# Fitting a helical minibinder to a Brevundimonas DUF3168 protein

The target was a DUF3168 domain-containing protein from an unclassified Brevundimonas, or possibly one domain of it: MNIATALRTAAETALRADPATVAVFSPSNVRLYPLAAPMPPVFPYGLMLTDVAGDDTECGEGSEVTLTLELFAREATHAESAAKVEAMAGAARKALTKTLTLAGHVVDDWEFQFDRAVSDPDVLTAHRSVSITYLTSASA

The starting binder had 63 residues: MSEEKRKAAIAIVEDNLPNMAIELGIQVRRAFDSGTEEKVQEVVEVAEQHAKELPQVVRKAMS

In silico complex, binder last:
Amino acid sequence: MNIATALRTAAETALRADPATVAVFSPSNVRLYPLAAPMPPVFPYGLMLTDVAGDDTECGEGSEVTLTLELFAREATHAESAAKVEAMAGAARKALTKTLTLAGHVVDDWEFQFDRAVSDPDVLTAHRSVSITYLTSASA
Amino acid sequence: MSEEKRKAAIAIVEDNLPNMAIELGIQVRRAFDSGTEEKVQEVVEVAEQHAKELPQVVRKAMS
């Protein structure tokens, strides 16, 4: 299993297993997608975007893989949407800033990158981006 | 189609357009940031998903 797929699977598993994350994603399940939500989207939800950087390691020791969650919430008001997506980001960050189990890989370390608001063209939708980098090596 | 149903159908379609724009914009930005064909292909995948699904939303709203 390639590292991007392994990371998405592990992140989804970790988030769905975390009671705080499940609570803040309510009333939806923890809805997570790799590139785009189905139309029409059901809020709240997230995109699990992965970026692999490992071709540059001259020792051949491992990869850096970055997960970026793009989180979206839509409530009755923009203020409520912002509060919701902030809670989602906080819970997700806590659940993901740890060693994850990535099939076929060893996670050696993790590094938090950012958690920030992102402008959204819909006045009722709040959008927040959270990013974590995992330092990995192949297990076999 | 009643005026009420027509207004609701239009609203459903209009509610999807900002989401499509932001999702595509995210992927376009990632393609520019990486400079890789892999990320350009992900832009294509998002666009294809949108092109497949939007007509379905329109048809359902009209029914």

The site on the target combined strands and loops. The strands offered hydrophobic and aromatic side chains (Y45, L47, L49, F72) alongside charged ones (D51, E70, R74). One loop ran through L35, A36, A37, P38, M39, P40 and P41, and another carried P121 and D122. The binder met this surface with two helices.

All structures and outcomes here came from computational prediction, and none was measured. Each variant was compared with the parent sequence, meaning the best design up to that point.

## Around the target's F72 and M39

The first substitution was I22W, in helix 1 of the binder, where isoleucine rested against the target's F72 and P121. It was predicted to be harmful. The variant had no reliable binding pose, perhaps because the broad indole ring could not fit a space suited to a compact, branched side chain.

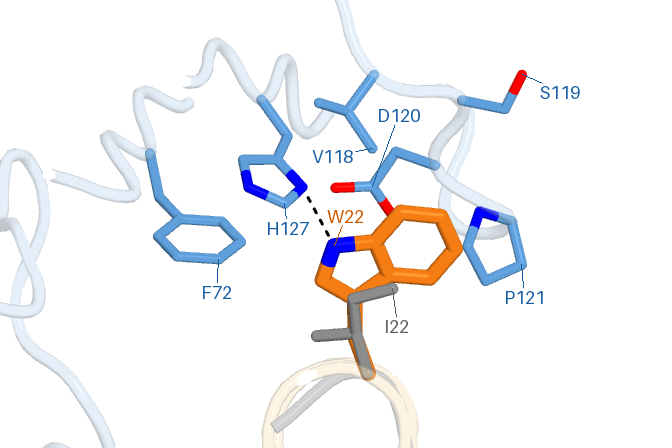
I22W near the target's F72, P121 and H127, with the old side chain in gray, the new one in orange and target residues in blue. These views use one predicted model apiece and draw its polar contacts as dashes; a bond that most other predictions lack is treated as absent in the text.

In helix 2, L54M replaced a leucine that touched the target's M39. This too was predicted to be harmful, and the binder's placement became uncertain. Methionine is similarly hydrophobic but more flexible, so leucine's shape may have mattered, though one contact says little about why.

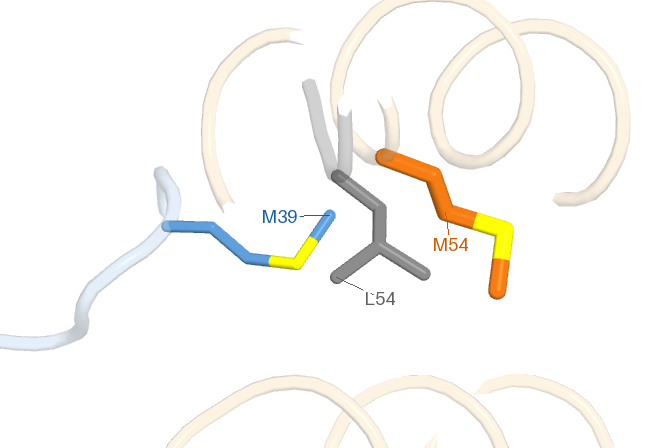
L54M beside the target's M39, with the variant laid onto the earlier design's pose.

N19F changed a helix 1 asparagine that lay against the target's P41 and hydrogen-bonded to Y45. The prediction was that it would be helpful. The phenyl ring kept P41 and also reached F43, R74, P121 and T125. Both position 19 and the binder's E23 lost their hydrogen bonds to Y45, but filling a largely nonpolar hollow apparently outweighed that. F19 joined the parent sequence.

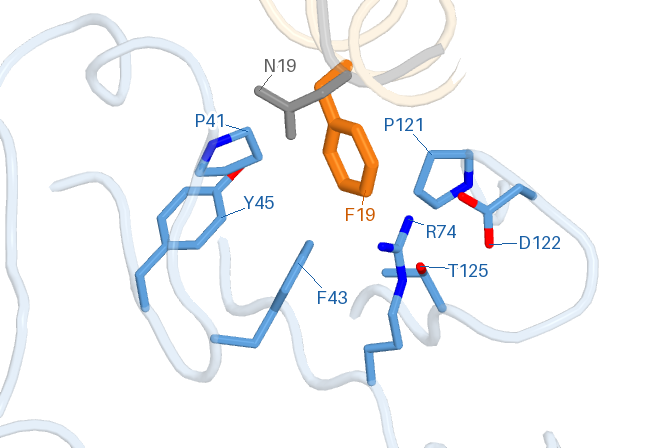
N19F among the target's P41, F43, Y45, R74, P121 and T125.

## The D51 strand and the loop backbone

The binder's K39, in helix 2, formed a salt bridge with the target's D51 and a hydrogen bond to the backbone of T50. K39A was predicted to be very harmful. No convincing complex emerged, and since a methyl group can make neither interaction, the lysine was probably an anchor.

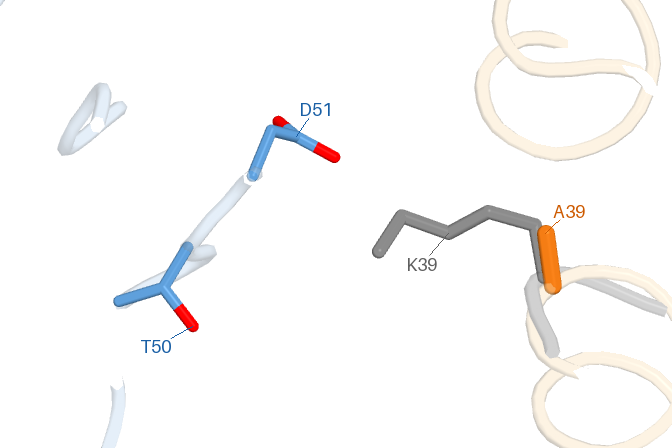
K39A by the target's T50 and D51, with the variant superimposed on the earlier pose.

Further along helix 2, E53M replaced a glutamate that both touched the target's M39 and hydrogen-bonded to its backbone. Here again the predicted effect was strongly harmful, with no dependable pose. Pairing two methionines might seem attractive, but it likely left the loop's backbone without a good polar partner.

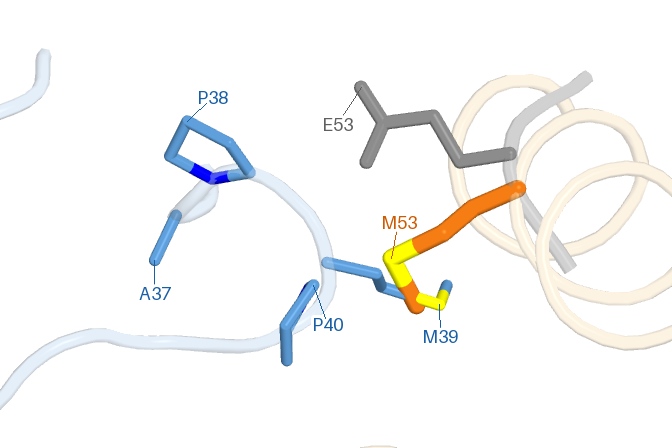
E53M and the target's A37 through P40, with the variant placed on the earlier pose.

R30K kept the positive charge of a helix 1 arginine that leaned on the target's L49, bonded to the T50 backbone and paired with D51. It was predicted to be severely harmful, and the pose became unreliable. Charge alone seemed insufficient: arginine's longer reach and flat, multi-donor tip may have let it serve T50 and D51 together.

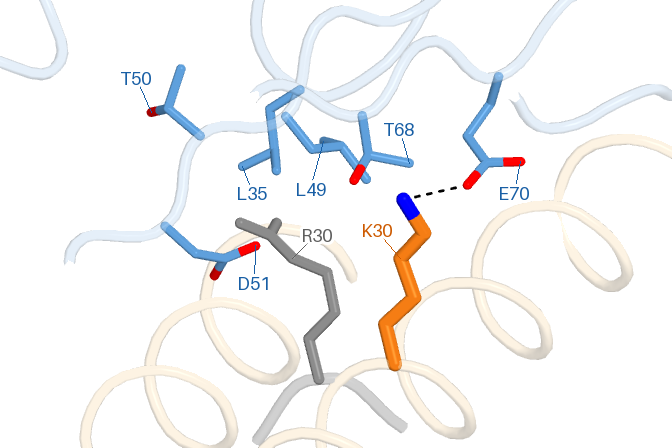
R30K near the target's L49, T50, D51 and E70.

## Along the proline-rich loop

N16A shortened a helix 1 residue that contacted the target's M39 and P40. This substitution was predicted to be helpful. Alanine kept only P40, but the binder's D15 gained a salt bridge to the target's R74, and F19 and E23 now touched M39. Meanwhile the binder's H50 and E53 stopped packing against M39, and P18 drew away from P121. A small, helix-favoring residue may have let helix 1 settle better against the loop. A16 was carried forward with F19.

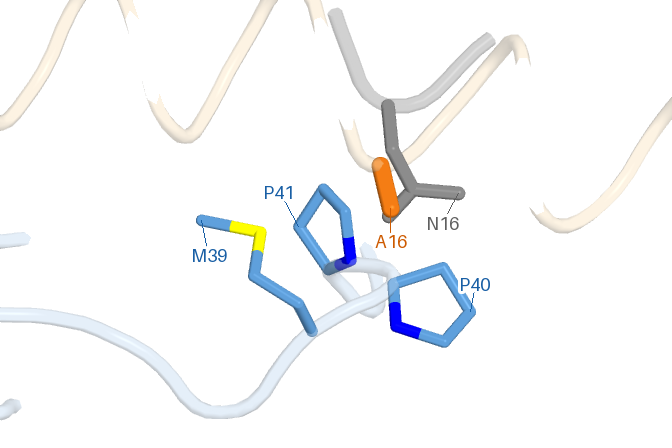
N16A next to the target's M39, P40 and P41.

In this parent sequence, E53 lay against the target's P38 and still bonded to the backbone of M39. E53L was predicted to be highly harmful, leaving no trustworthy pose. Two differently shaped hydrophobic residues had now given the same result, pointing to the backbone hydrogen bond as the feature that mattered.

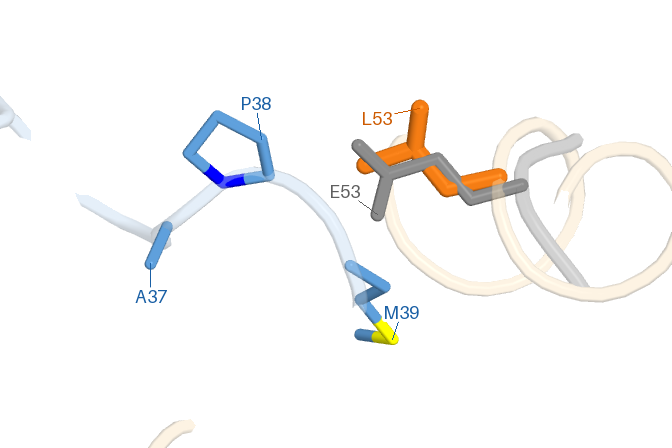
E53L facing the target's A37, P38 and M39.

The binder's E23, in helix 1, touched the target's A36, A37, M39 and L47, and by now hydrogen-bonded to both the A37 backbone and Y45. Changing it with E23Y was predicted to be harmful. Tyrosine kept a bond to Y45 and reached F72, but gave up the backbone bond, while the binder's F19 lost F72 and P121. The ring may have disturbed its neighbor's fit as well as costing a polar contact.

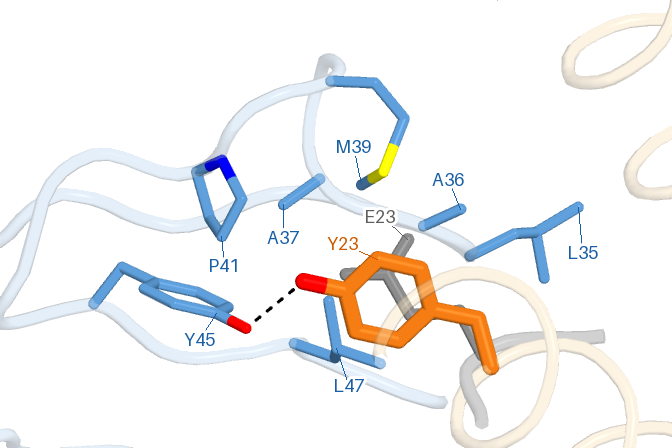
E23Y among the target's A36, A37, M39, Y45 and L47.

## Across the strand face

R30H put a histidine in place of the binder arginine that spanned the target's L49, T50 and D51. The models called it very harmful and could not settle on a pose. Histidine is shorter and usually neutral, so, together with the lysine result, this suggested a need for arginine's particular reach and geometry.

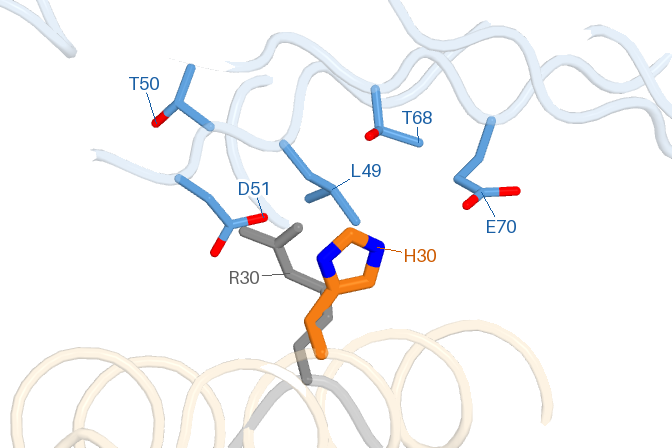
R30H with the target's L49, T50, D51 and E70.

I22F offered a phenyl ring where the binder's isoleucine met the target's F72 and P121. It was predicted to be harmful. The ring kept both partners and added S119, D120 and H127, but the binder's I26 lost touch with E70. As with tryptophan, aromatic bulk seemed a poor fit here, possibly nudging the helix off the strands. More contacts did not mean better predicted binding.

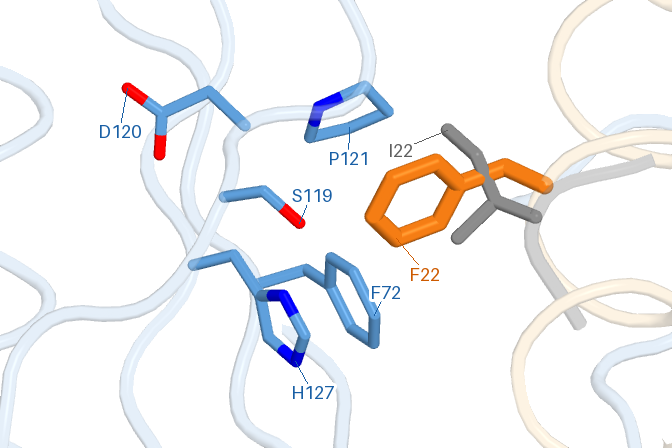
I22F against the target's F72, S119, D120, P121 and H127.

## Charged partners on either side of the site

P18K replaced a helix 1 proline that had no consistent contact with the target. The change was predicted to be helpful. Lysine formed a salt bridge with the target's D122, and the binder's V57 gained contact with M39. The new pairing may have contributed, as may removing a proline, which lacks the backbone hydrogen that helices normally use. K18 entered the parent sequence.

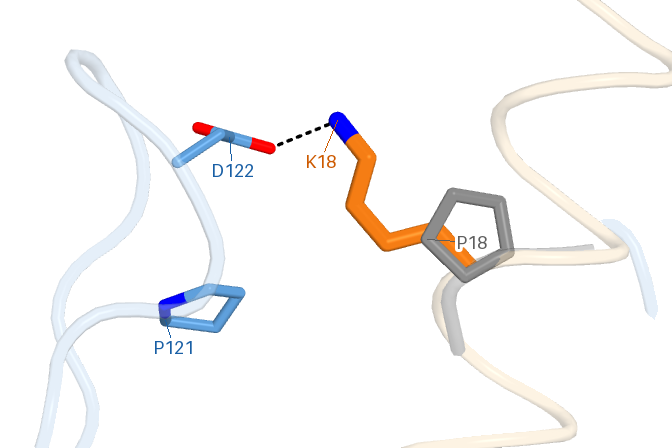
P18K beside the target's P121 and D122.

Nearby, the binder's D15 paired with the target's R74 while sitting close to the like-charged D122. D15E was predicted to be harmless, with little change either way. Glutamate kept both the attraction and the potential repulsion, so its extra length apparently mattered little. The parent sequence retained D15.

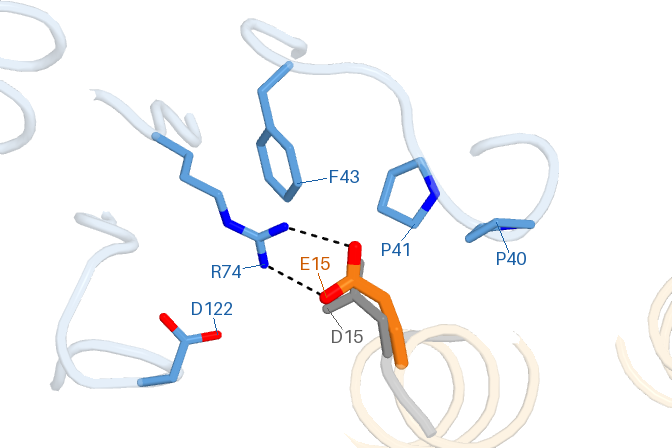
D15E near the target's R74 and D122.

K39N put a neutral amide where the binder's lysine engaged the target's T50 backbone and D51. Its predicted effect was severely harmful, with no credible pose. Asparagine can donate hydrogen bonds, but, like alanine, it lacks the length and positive charge that this position appeared to need.

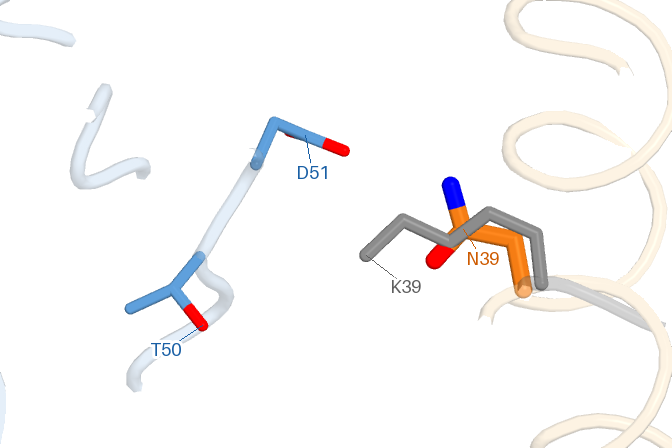
K39N by the target's T50 and D51, with the variant overlaid on the earlier pose.

K18Q removed the charge from the binder's salt bridge to the target's D122. This was predicted to be harmless, coming out about level with lysine. Glutamine hydrogen-bonded to D122 instead, while the binder's V57 lost contact with P40. The earlier gain therefore probably came from a polar contact or the removal of proline, more than from charge itself. K18 stayed.

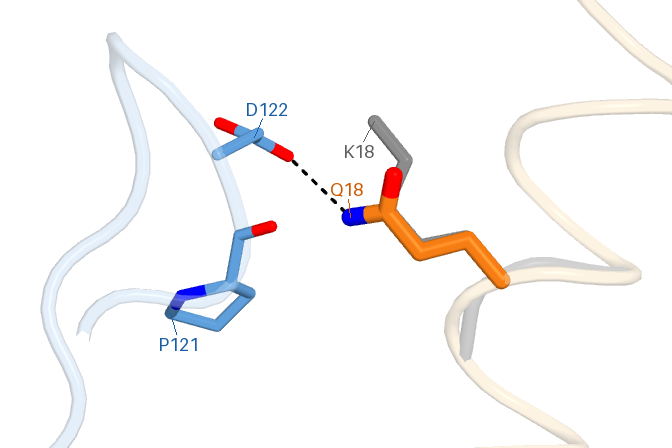
K18Q next to the target's P121 and D122.

## Packing around the target's M39

M20F swapped a helix 1 methionine, which touched only the target's M39, for a rigid ring. It was predicted to be harmful. Phenylalanine still met M39, and the binder's A16 and H50 gained that contact, but F19 and E23 lost it and V57 lost P40. The ring seemed to shift the loop's packing away from a better arrangement.

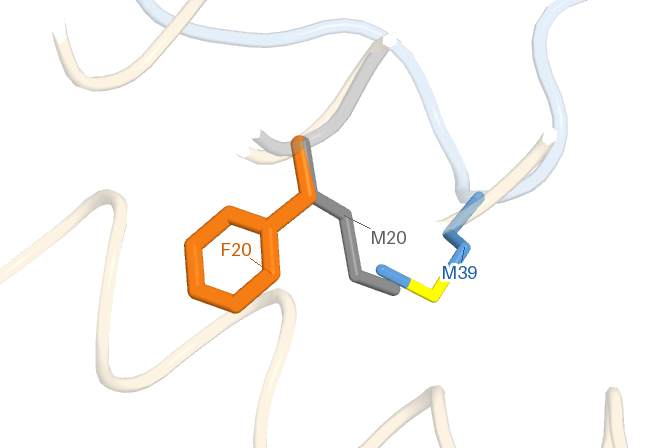
M20F against the target's M39.

V57Y enlarged a helix 2 valine that rested on the target's M39 and P40. The prediction for this variant was also harmful. Tyrosine kept both contacts, but the binder's F19 and E23 again lost M39, and K18 moved near the like-charged R74. Extra bulk probably displaced neighbors without reaching any new partner.

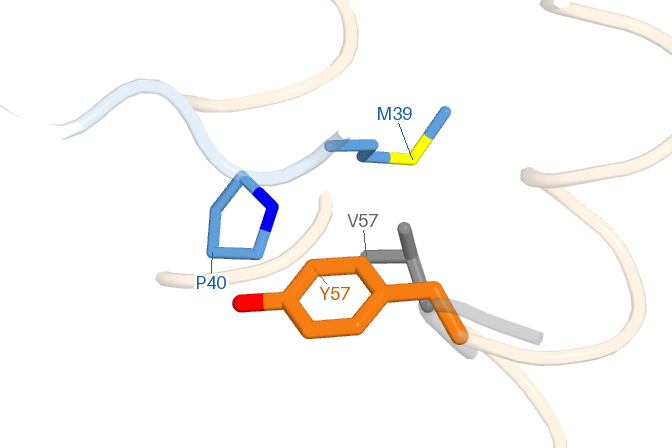
V57Y beside the target's M39 and P40.

## What this surface asks of a binder

The best design combined N16A/P18K/N19F. It had a confidently modelled interface and was predicted to be a large improvement on the start.

Its sequence was: MSEEKRKAAIAIVEDALKFMAIELGIQVRRAFDSGTEEKVQEVVEVAEQHAKELPQVVRKAMS

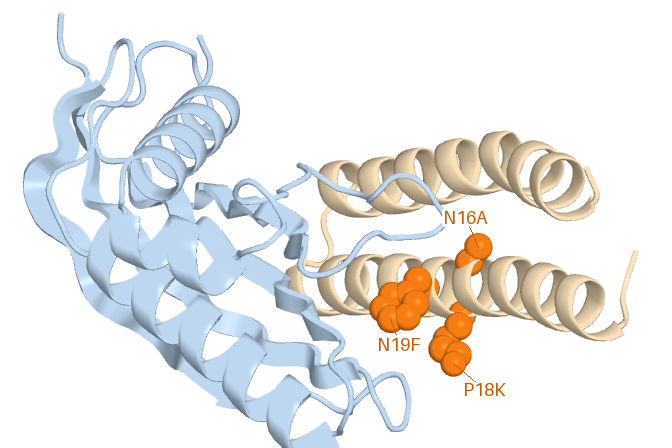
The final complex, with the target in pale blue, the binder in pale orange and side chains that differ from the start as orange spheres.

The predictions favor keeping the binder's polar anchors: R30 and K39 against the target's T50 and D51, and E23 and E53 against the backbone of A37 and M39. They favor an aromatic ring at binder position 19, among the target's P41, F43 and P121, with a small alanine at 16 and a compact isoleucine at 22. At the edge, either acidic residue at 15 suits the target's R74, and lysine or glutamine at 18 suits D122.

Around the target's M39, the models prefer the binder's existing M20, L54 and V57. They argue against aromatic bulk at 20, 22, 23 or 57, hydrophobic replacements at 53, and shorter side chains at the two positions that grip D51, even the charge-preserving lysine at 30.